User: The target is ChsH2 C-terminal OB-fold domain-containing protein.

Target sequence: MSESAEAKGPLPVVDWLKGAGSDDPYLEGHKCGGCGAIYLGERSTCSSCGAREGIEATRLSSSGKLYSFCVVHRSFPGIEVPYISAIVDLDGGGTIKGNLINIEPDPEKIEFDMPVDVVFADALGRKDKDGNSYISYFFQPAA

Starting minibinder: QSKQERKKQKMKEAFEKFEQEVLELDPDNDRPFFEFPFFEFNFNEPIPDDFSFYFKYYFKFDGNRPEVEFEFN

Model: Every structure and binding outcome here is computed rather than measured.

User: What does Y54I+R65I do to the binder?

Model: Predicted affinity falls. I54 keeps the backbone hydrogen bonds to target H73 and R74, and I65 still meets target F112. However, binder E71 and N73 lose their polar links to R74, which may account for the drop.

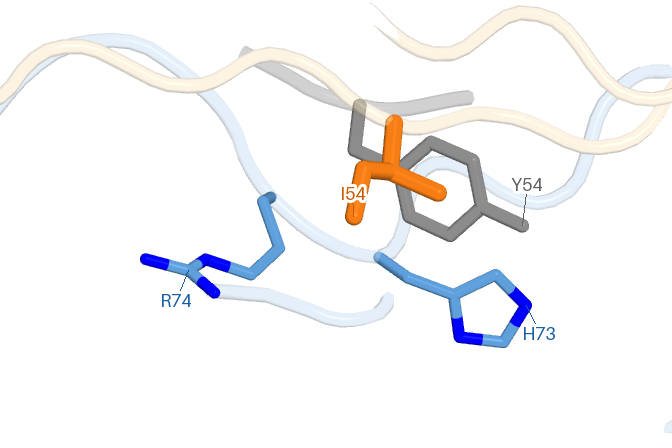
Y54I beside target H73 and R74, with the old side chain gray, the new one orange and target residues blue. These views use one predicted model apiece and draw its polar contacts as dashes; some don't hold up in repeat predictions, and the text doesn't count them.

User: And S52N+K56M?

Model: It is a poorer predicted binder than the parent. Position 52 gives up its hydrogen bond to target R74, position 56 loses its backbone pairing with target V71, and the pose shifts. Either edit could be responsible.

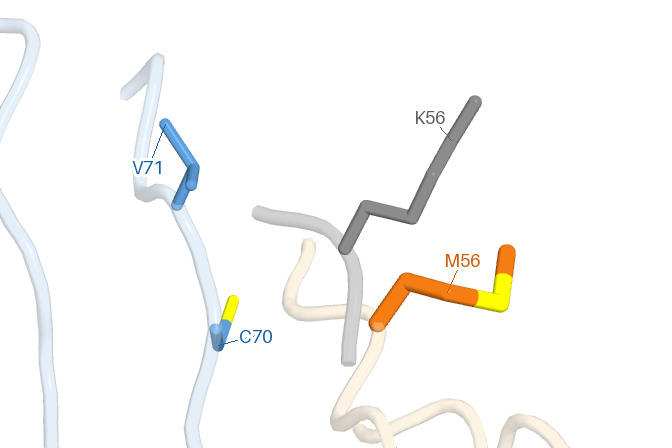
K56M with target C70 and V71.

User: How does K56R+Y58F fare?

Model: It underperforms in silico. Both strand positions keep their backbone hydrogen bonds, but F58 lacks the tyrosine's contact with target V71. That small difference does not clearly explain the result.

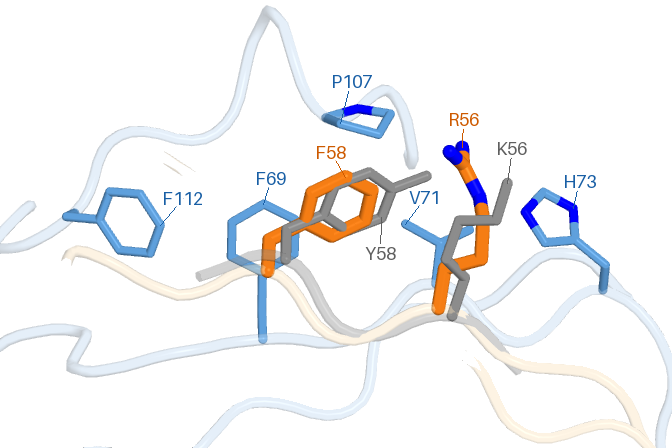
Y58F and K56R with target F69, V71, H73, P107 and F112.

User: What about E40R+Y57I+F59L?

Model: It is predicted to bind worse. Reversing the charge at helix position 40 removes a salt bridge to target R126. Y57 lies against target F69, C70 and I87 and hydrogen-bonds to K97, whereas I57 retains only C70. Position 59 is marginal to the interface either way.

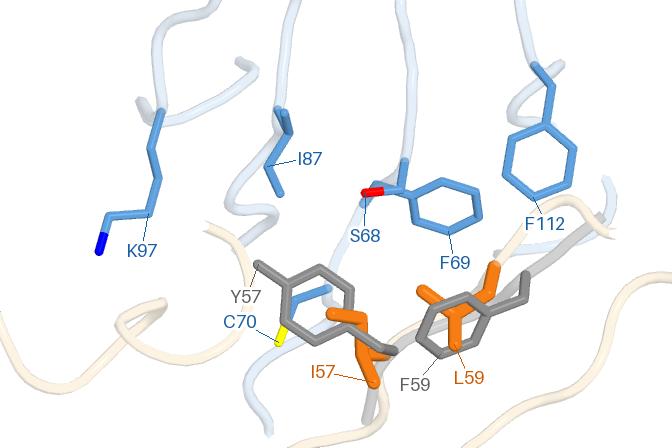
Y57I and F59L with target S68, F69, C70, I87, K97 and F112.

User: What happens with F55P+Y57R+K60T?

Model: Predicted affinity falls sharply, and the binder cannot be placed reliably. In the parent, F55 covers target C70 and V72, and K60 pairs with target D113. Proline lacks a backbone NH and may disrupt the binding strand, though this round does not isolate it.

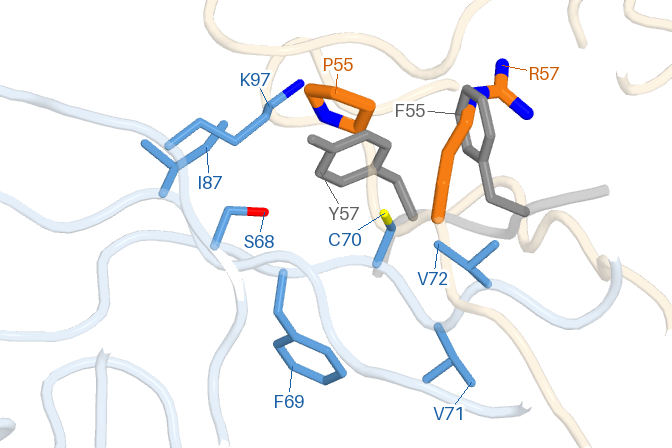
Y57R and F55P laid onto the parent's pose, with target S68 through V72, I87 and K97.

User: And F34Y alone?

Model: It underperforms the parent in silico. Loop residue F34 only grazes target K97, and Y34 has no lasting contact. Binder F33 also loses its backbone hydrogen bond to K97, so the added hydroxyl may unsettle the loop.

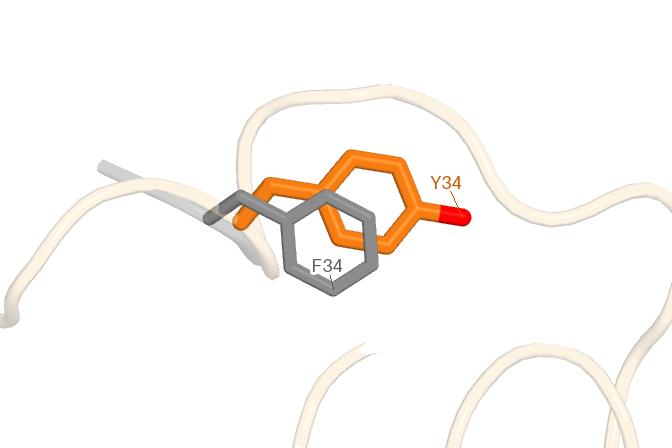
F34Y, with no target residue close enough to draw.

User: What does N29F+P32L+N42Y give?

Model: Predicted affinity rises, and this becomes the parent. Unlike the asparagine, helix residue Y42 reaches target F76, plausibly adding useful aromatic packing. Position 29 stays out of contact, and L32 drops the proline's contacts with target I87, T95 and K97, while binder F33 picks up T95 and F34 picks up C70 and I87. No single edit can take the credit.

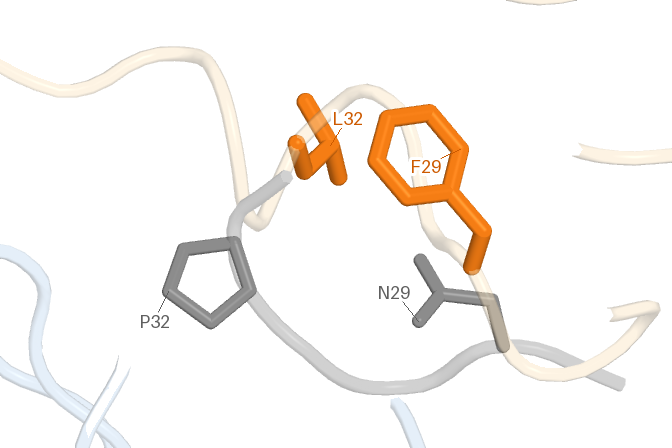
P32L and N29F, with the old binder laid onto the new pose and no target residue near enough to draw.

User: How about P48Y on that parent?

Model: The result is a poorer predicted binder. Loop residue P48 rests against target F76, and tyrosine fails to hold that contact. Binder F53 also loses target V72, suggesting that proline's rigidity helps position the nearby strand.

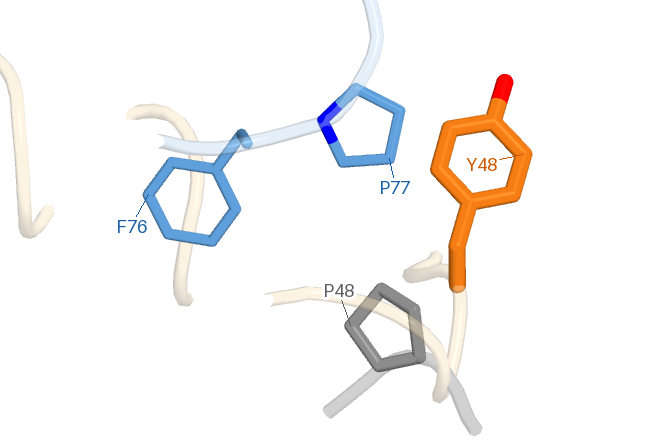
P48Y with target F76 and P77.

User: And L23K+F36D?

Model: It outperforms the parent in silico and is carried forward. Where F36 simply leans on target K97, D36 adds a salt bridge, a likely benefit of placing an acid beside lysine. Binder P37 also gains target V14 and Y137. Helix position 23 has no stable contact before or after, but an indirect contribution remains possible.

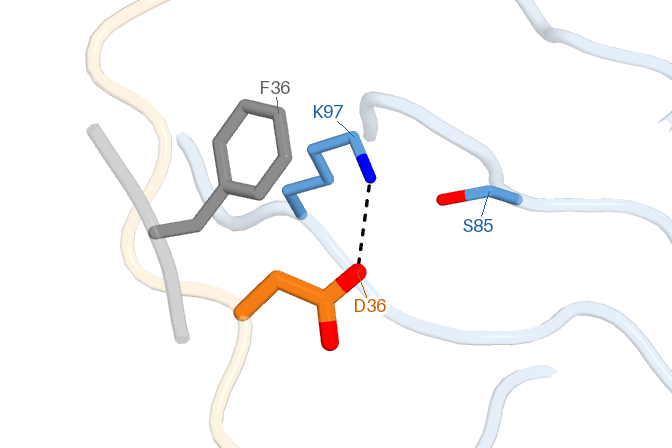
F36D with target S85 and K97.

User: What comes of R31F+F51T+R65L?

Model: It is predicted to bind far worse. F31 trades a salt bridge to target D89 for nonpolar contact with I87. T51 still touches target F76, though without an aromatic ring. L65 loses the arginine's contact with target F112 and its hydrogen bonds to the backbone of P107 and I110, which a leucine side chain cannot make.

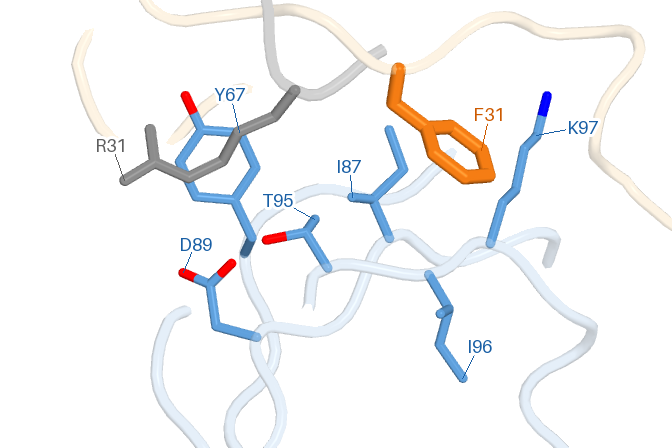
R31F with target Y67, I87, D89, T95, I96 and K97.

User: What about E35Q+F43V?

Model: Predicted affinity falls steeply. Position 35 only skims the target with either side chain. Helix residue F43 contacts target F76, but the smaller valine does not, and binder F39 loses F76 too. Thinning this aromatic cluster is a plausible cause.

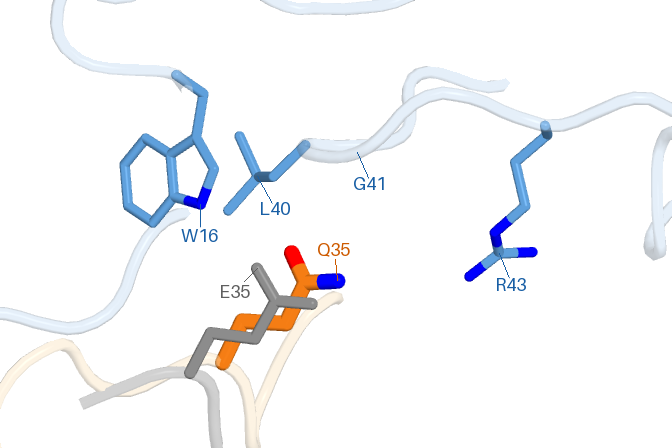
E35Q with target W16, L40, G41 and R43.

User: And R31F+F38I+Y42F?

Model: Predicted affinity is about the same, so the parent stays. I38 keeps target L124 and adds S136 and F138. F42 holds target F76 and I79 as tyrosine does, so the hydroxyl looks dispensable. F31 again loses the bridge to target D89, which points toward F51T or R65L in the earlier round, unless the other edits compensate here.

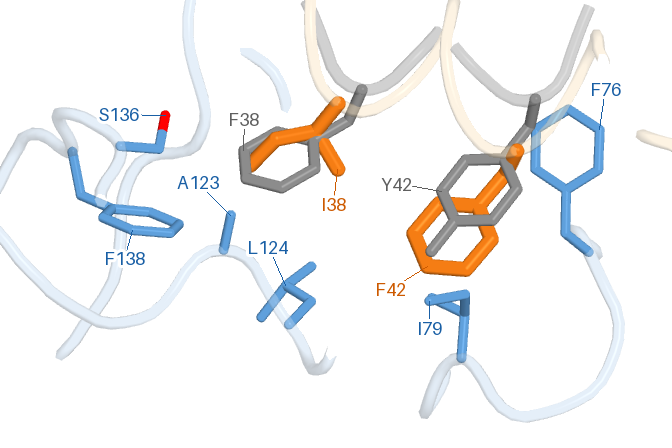
F38I and Y42F with target F76, I79, A123, L124, S136 and F138.

User: What does M11F do?

Model: It is predicted to bind better and becomes the parent. Neither side chain at this position in the first helix holds a target contact, so the interface does not explain the gain. An effect on the binder's own fold is possible.

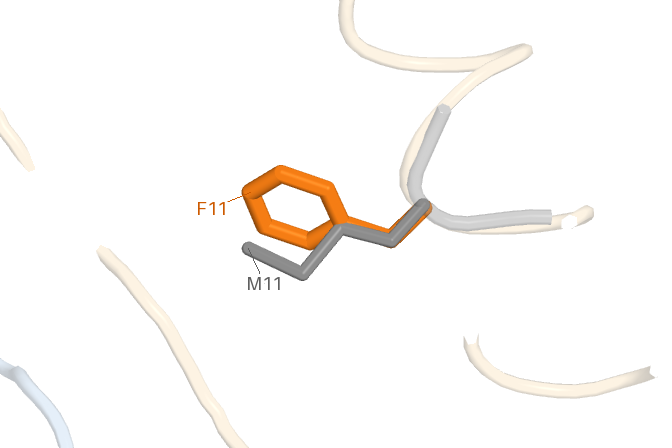
M11F, with no target residue within drawing range.

User: How does L32P+I47L compare?

Model: It performs about equally in silico, and the parent is kept. Proline loosens position 32's contact with target I87 and T95, but binder R31 gains both, perhaps compensating. L47 meets target F76 just as isoleucine does.

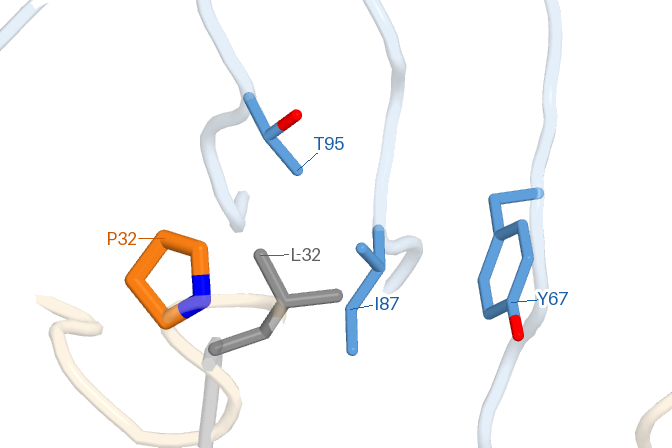
L32P with target Y67, I87 and T95.

User: And F33W+R65E+E71W?

Model: This is a much poorer predicted binder. The bulkier W33 loses target C70, and W71 forfeits the salt bridge to target R74. E65 stays against target F112 but cannot donate arginine's hydrogen bonds to the backbone of P107 and I110. Any of these losses could contribute.

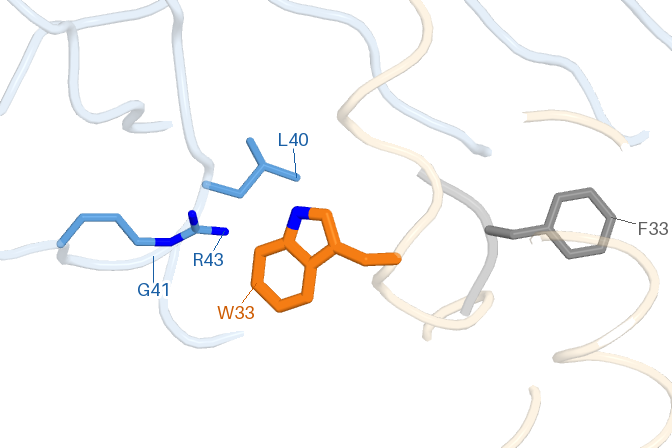
F33W with target L40, G41 and R43, the old binder laid onto the new pose.

User: What about Y54T+Y57S+K60M?

Model: Predicted affinity holds roughly level, and the parent stays. T54 preserves backbone pairing with target H73 and R74 and adds a hydrogen bond to R74's backbone. S57 gives up most of the tyrosine's contact with target S68, F69 and C70, while M60 keeps target F112 but loses the D113 salt bridge. Those losses appear either cheap or offset.

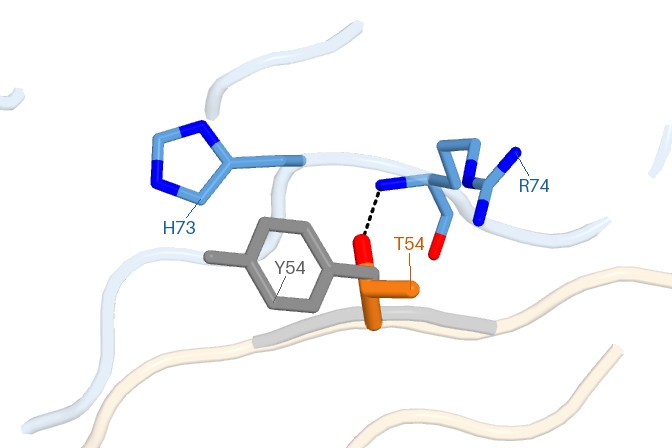
Y54T with target H73 and R74.

User: Which design comes out best overall?

Model: The one carrying M11F+L23K+N29F+P32L+F36D+N42Y, which has a confidently modelled interface and is predicted to bind far better than the start.

Final sequence: QSKQERKKQKFKEAFEKFEQEVKELDPDFDRLFFEDPFFEFYFNEPIPDDFSFYFKYYFKFDGNRPEVEFEFN

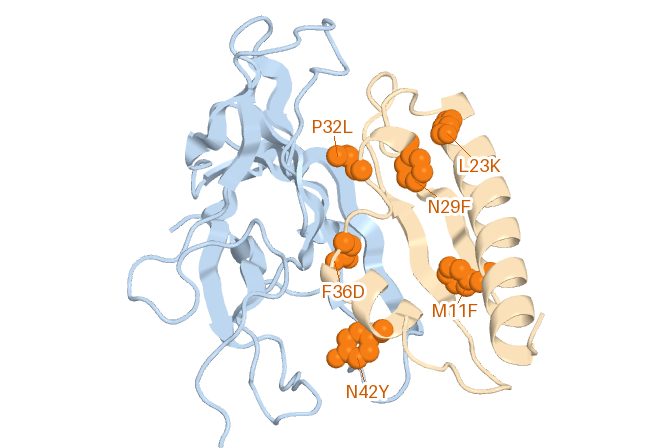
The final complex, with the target pale blue, the binder pale orange and side chains that differ from the start as orange spheres.

User: What does this target want from a binder?

Model: The predictions favor a binder strand whose positions 54, 56 and 58 pair with the target's backbone from F69 to R74, with aromatic F53, F55 and Y58 covering the adjacent surface. Small polar residues at 54 and 57 are tolerated in one combination.

They also favor enclosing target F76 and P77 with aromatics at binder 39, 42, 43 and 51, an aliphatic residue at 47 and proline at 48. Around the edges, the favored designs put binder R65 by the backbone of target P107 and I110, binder S52 and E71 by target R74, and binder D36 by target K97, although that last salt bridge is absent from the final model. Away from the interface, phenylalanine is preferred at binder 11.

The predictions argue against tyrosine at binder 34 or 48. They also discourage proline in the strand, shrinking F43 or F51, and replacing K56 or R65, though these warnings all rest on combined edits.